# A nanobody against a Sel1 repeat protein

The starting design is a nanobody that sits against a mostly helical surface of a Sel1 repeat family protein from Litoribrevibacter, mainly through CDR2 and CDR3. All structures and all changes in binding described here are computed estimates, not measurements.

Target: MRLFQFCADRGHVLASSVYGHILLFRGVSPWDKKQGVDYLSYAAEQGDAKAAYQMSELISEETFGLQGDEGRIFGYLLMAAKADHLLAQQKLLALVESGSVHRLADMNSTDKAFIKQLQSRHC

Starting nanobody: QVQLVESGGGLVQAGDSLRLSCAASGRTSSTKAVAWFRQAPGKEREFVAAITTIAGSTYYADSVRGRFTISKDNAKNTVNLRMNSLKSEDTAIYYCAARVGVNFSGIPRPEVYNYWGQGTQVTVSS

Structure prediction before any mutation:
């Protein structure tokens, strides 16, 4: 625990993901869970696939004080999917197929191409 | 390279409400948290509230929980502190502070904040 906190406080991405998870699920105080969300969200923004997927789930469920936001959920799923997170890829495709991700029009060409490659995988 | 300017302080009566604003300029995208601290005459600087920039988590000192609300307006790049049910013990200079570090365990510690405003006086008369 203390080694993960020490490294997380210095910005180490994996340590932030691990320490954030420990605080979320084994923390006892309200501040532990809030700090867990903060460390986890930092790790996700730095490209940690598990953290990004977990953030999408926490926002979807509105847990630990997070408010639901379809744009944030989509953004985190895309981050995780690009880092080869399989379940994130499946959920991202379901969102695209449902037509509820009209924000796709504002995506850059690289992200649009990535989604097209995922879609072709079904075939 | 972040500048912080507080506004909204003043003289009010006990039981009143007041709204402080912290306007940020410069390289604000690098900040990970914005906090309010306060310092009464003869006392040490005391943590009041904080909001984080990625997740939007809010933190409150026990003495203000339930009475104060911290929020951010990303369009205006401001962080606001709404103070309800003010008491004479809330009288202090209120400082806005911002940090770039990812040490979220240090949220209430003033020494981990990189940028500070000049402060705004809040005076609550009984």

Numbering is sequential along each chain, not by an antibody scheme. In CDR2, T52, S57 and Y59 hydrogen-bond to target D38, while I54 lies against target S41, Y42 and E45. In CDR3, F104 rests on target D38 and Y39, S105 reaches target Q5 and D9, and P108 meets target W31.

1. With K32R, S105P and P108N, computed binding drops far below the start. The model cannot place this nanobody reliably, so only the old contacts offer clues. Binder S105 bonds to target Q5 and D9 through its side chain and to Y39 through its backbone. Proline has neither a hydroxyl nor a backbone NH, making it a plausible culprit.

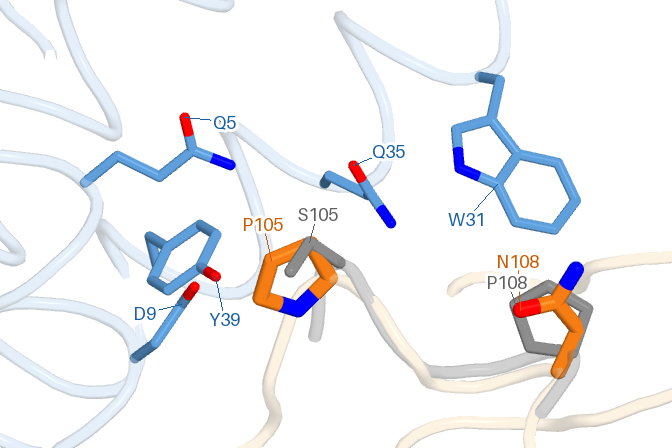
S105P and P108N near target Q5, D9, W31 and Y39, with old side chains gray, new ones orange and target residues blue. Dashes in these pictures mark polar contacts in a single prediction; only those that persist from model to model count as bonds in the text.

2. T58D, Y59H and F104A make a far poorer predicted binder, with no dependable pose. Binder Y59 lies along target W31, K34 and Q35 while bonding to D38, a span histidine probably cannot cover. Alanine also removes the ring that rests on target D38 and Y39.

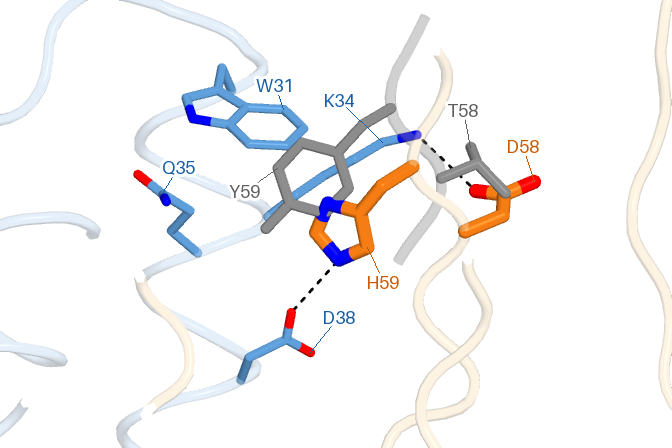
Y59H and T58D beside target W31, K34, Q35 and D38.

3. The design with I54S, F104Y and P108L is predicted to bind worse. Binder Y104 and L108 keep their predecessors' contacts, while S54 trades packing for hydrogen bonds to target S41 and E45. Binder K32 leaves target Y42, although new contacts form with target R72 and W31. Losing nonpolar cover around Y42 may outweigh those gains.

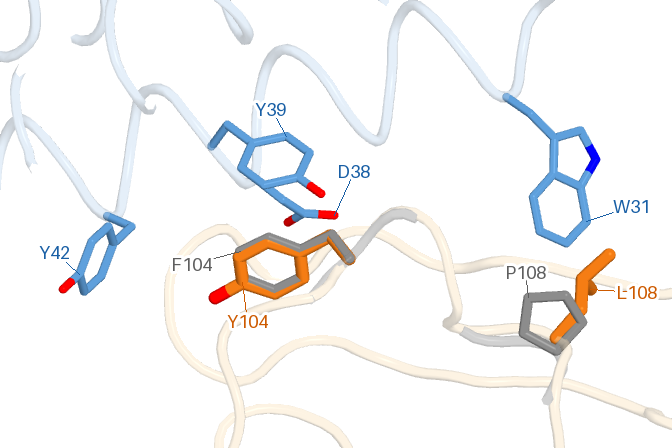
F104Y and P108L with target W31, D38, Y39 and Y42.

4. A55T and S57Y together are predicted to be strongly deleterious, and the complex becomes uncertain. Binder A55 only grazes target V37, D38, S41 and R72, while S57 bonds to target D38. Enlarging both may crowd the loop against the helix.

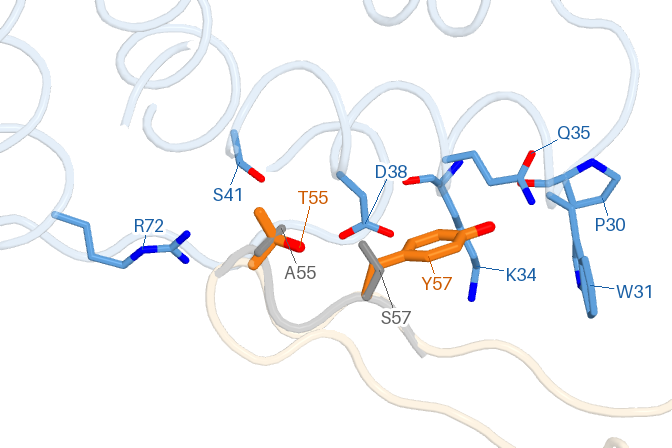
A55T and S57Y, overlaid on the earlier pose, near target K34, D38, S41 and R72.

5. Pairing S57Y with Y59A makes the nanobody much less likely to bind, by the model. No reliable pose emerges. Both original side chains bond to target D38, and a tyrosine at binder position 57 apparently cannot replace the one removed from 59.

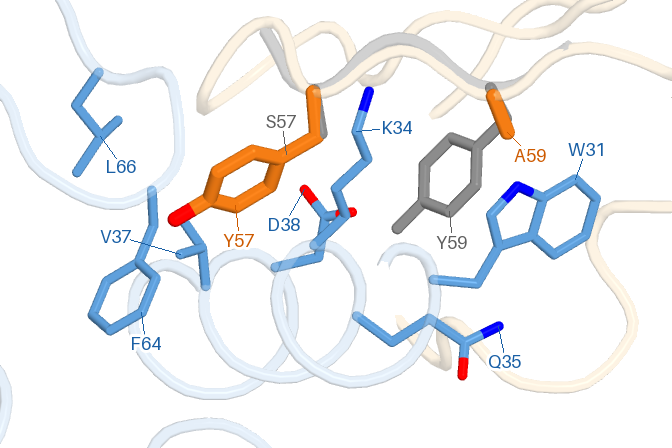
Y59A and S57Y, overlaid on the earlier pose, near target W31, K34, Q35 and D38.

6. After T52D, V102I and S105P, computed binding goes down steeply and the placement is unresolved. Aspartate at binder position 52 would put a negative charge beside target D38, where threonine offers a hydrogen bond. Proline again removes the hydroxyl serving target Q5 and D9. Either could account for the fall.

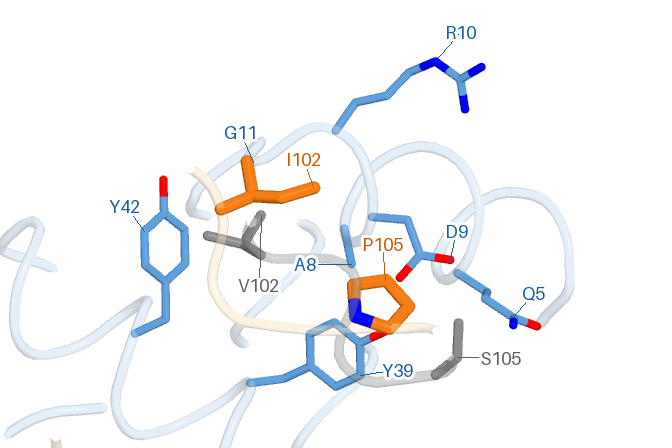
V102I and S105P, overlaid on the earlier pose, near target Q5, D9, Y39 and Y42.

7. K32L and S57Q give a better predicted binder, and both are carried forward. Binder L32 keeps the contact with target Y42 without lysine's charge. Binder Q57 gives up a hydrogen bond to target D38 but stretches along K34, V37 and D38. Elsewhere, binder V102 gains target G11, and S105 loses its bond to target Q5. Broader packing may explain the gain, though neither edit is tested alone.

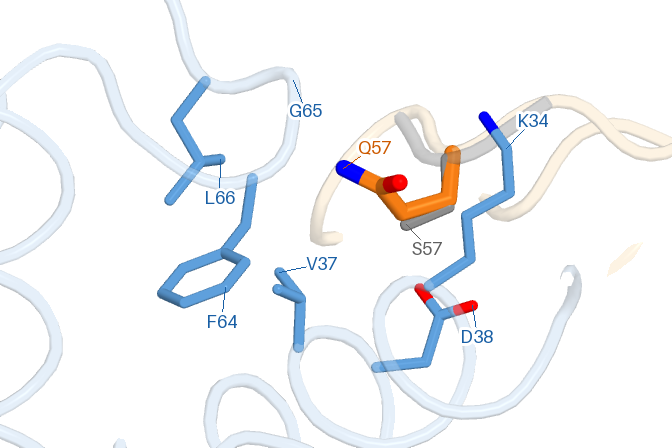
S57Q among target K34, V37, D38 and F64.

8. Adding A55Q and F104V is predicted to make binding far worse than in design 7, with no trustworthy pose. Glutamine may be too large for binder position 55, echoing the threonine in design 4. Short, branched valine probably cannot match the phenylalanine's reach across target D38, Y39 and Y42.

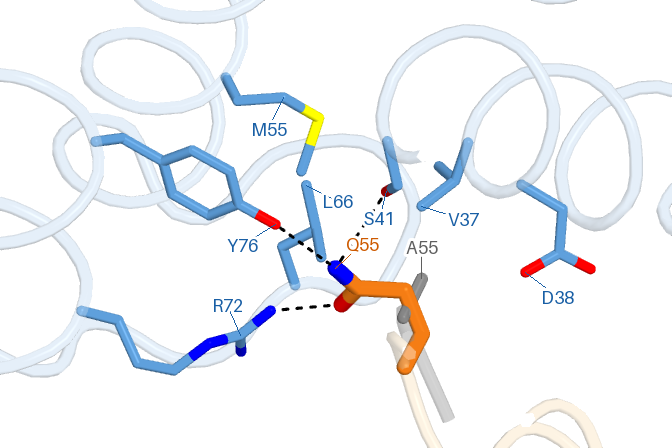
A55Q near target V37, D38, S41, L66 and R72.

9. I54L, Q57S and N103P send computed binding sharply down, and the model finds no convincing arrangement. Serine would give up glutamine's packing along target K34, V37 and D38, but the starting design docks with that serine. Suspicion therefore falls on the other edits, particularly proline, which could distort CDR3 beside target D9.

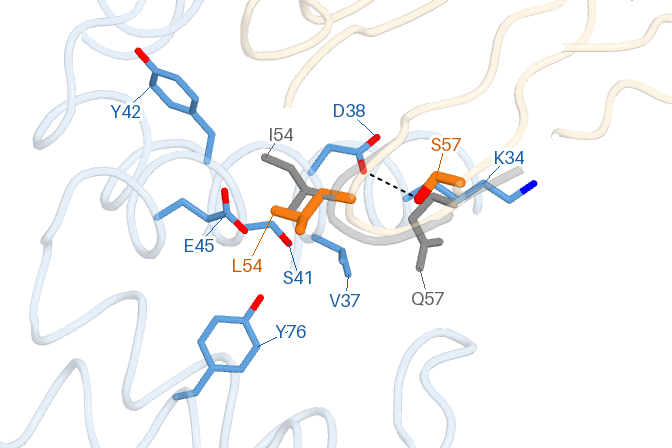
I54L and Q57S along target K34, D38, S41, Y42 and E45.

10. With L32Q, N103R and F104L, the design is predicted to bind worse than design 7. Binder Q32 loses hold of target Y42, and R103 touches target D9 without forming a salt bridge. Binder L104 still lies against target Y39 and Y42, but loses the D38 contact and the backbone bond to Y39. The cost may be shared among these losses.

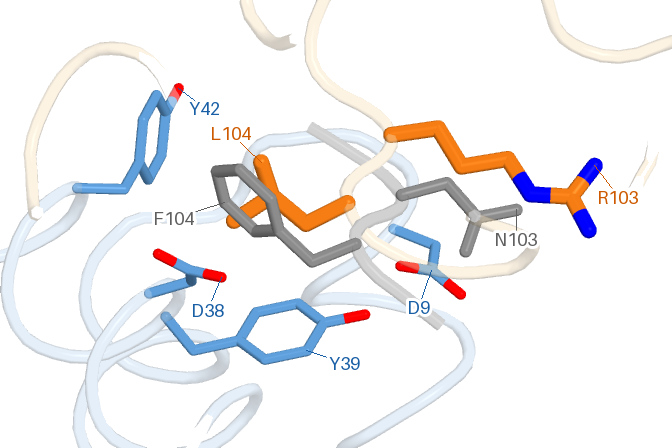
F104L and N103R with target D9, D38, Y39 and Y42.

11. The combination of I54R, V102W and P108W is predicted to be highly deleterious, leaving no credible pose. All three put much larger side chains into existing contacts. Binder V102, for example, fits against target D9, R10, G11 and Y42, where tryptophan may simply lack room.

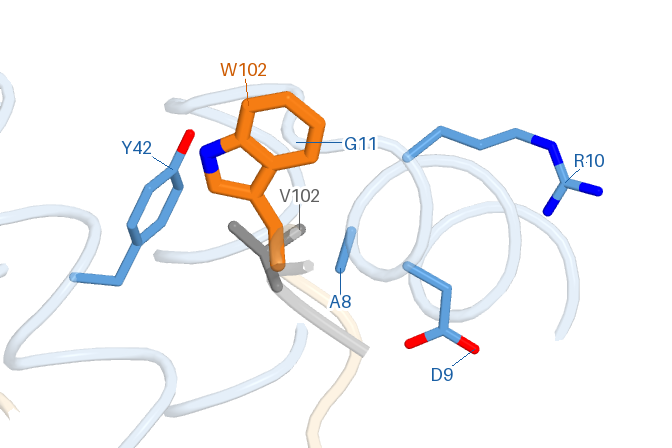
V102W beside target D9, R10, G11 and Y42.

12. A55G with T58I yields a much poorer predicted binder that cannot be positioned reliably. The contacts do not readily explain this, since binder A55 only brushes the target and T58 bonds to target K34 through its backbone. A change in the shape or flexibility of CDR2 is one possibility.

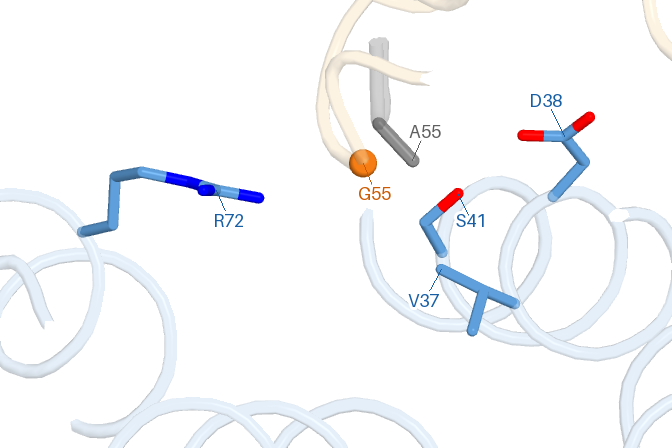
A55G near target V37, D38, S41 and R72.

13. T58S, Y59I and N103Y leave the design far less likely to bind, by the model, and its pose in doubt. Isoleucine lacks both the ring that lies on target W31, K34 and Q35 and the hydroxyl that reaches D38. As in designs 2 and 5, losing binder Y59 is a likely cause, though never an isolated one.

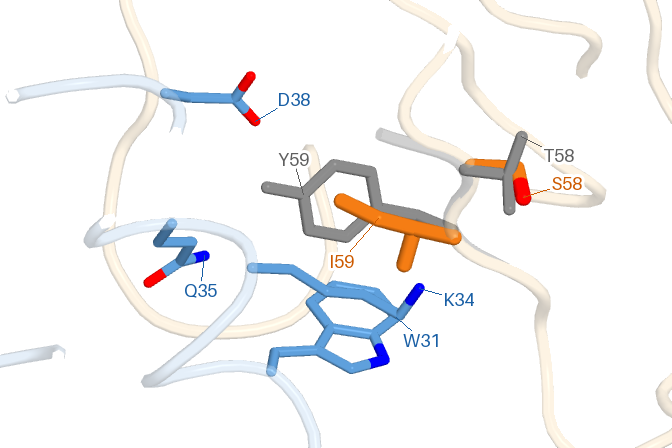
Y59I and T58S, overlaid on the earlier pose, with target W31, K34, Q35 and D38.

14. With T31I, I54L and V112F, computed binding goes up over design 7, making this the best design so far. Binder L54 keeps isoleucine's contacts with target S41, Y42 and E45, which suggests leucine is not the trouble in design 9. Binder I31 and F112 make no lasting target contact, while L32 and V102 lose target Y42 and G11, respectively. The contacts leave the gain unexplained.

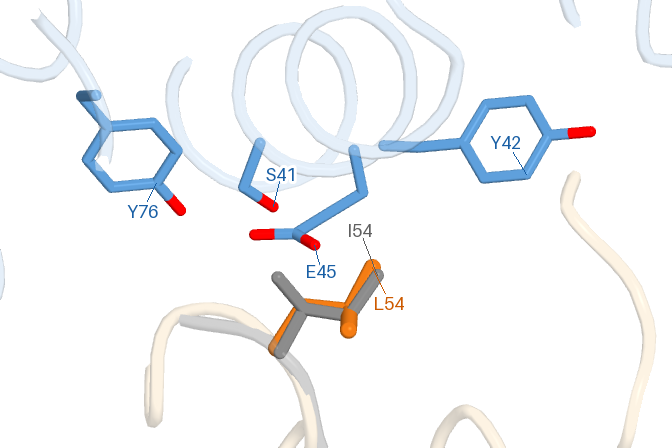
I54L against target S41, Y42 and E45.

15. The design adding A33G, F104L and P108T is predicted to bind better than design 14, and the edits stay. Binder G33 makes no steady target contact, and T108 still meets target W31. Binder L104 keeps target D38 and Y39 but leaves Y42, and its backbone now bonds to target D9 and Q35. The backbone of binder N103 pairs with that of target D9, while V102 and S105 gain packing against target Y39 and Q5, respectively. CDR3 seems to settle differently. Since F104L also appears in the poorer design 10, its value may depend on the accompanying edits.

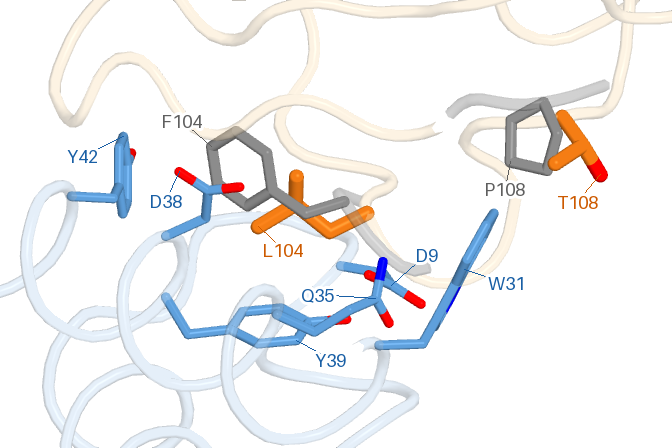
F104L and P108T with target D9, W31, Q35, D38 and Y39.

Design 15 is the best overall and a far better predicted binder than the start. It carries T31I, K32L, A33G, I54L, S57Q, F104L, P108T and V112F. In its confidently modelled interface, binder L32 again touches target Y42, and Q57 bonds to the backbone of target F64.

Final nanobody: QVQLVESGGGLVQAGDSLRLSCAASGRTSSILGVAWFRQAPGKEREFVAAITTLAGQTYYADSVRGRFTISKDNAKNTVNLRMNSLKSEDTAIYYCAARVGVNLSGITRPEFYNYWGQGTQVTVSS

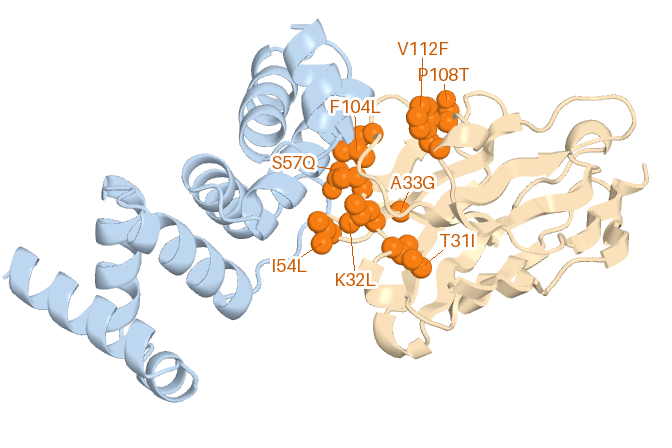
The final complex, with the target pale blue, the binder pale orange and side chains that differ from the start as orange spheres.

The predictions favor a binder that meets target D38 with neutral hydrogen-bond donors, T52 and Y59, with the tyrosine ring lying along target W31, K34 and Q35. Around that core they favor medium-sized aliphatic side chains at binder positions 32, 54 and 102 against target Y42, and glutamine at binder position 57. CDR3 does best with leucine or phenylalanine at 104 over target Y39, serine at 105, a backbone free to bond with target D9, Q35 and Y39, and I107 and T108 beside target W31. The changes to avoid, all inferred from combined edits, are replacing binder Y59, putting an acid beside target D38, introducing proline at binder 103 or 105, altering binder A55 or T58, and placing large aromatics at binder 57, 102 or 108.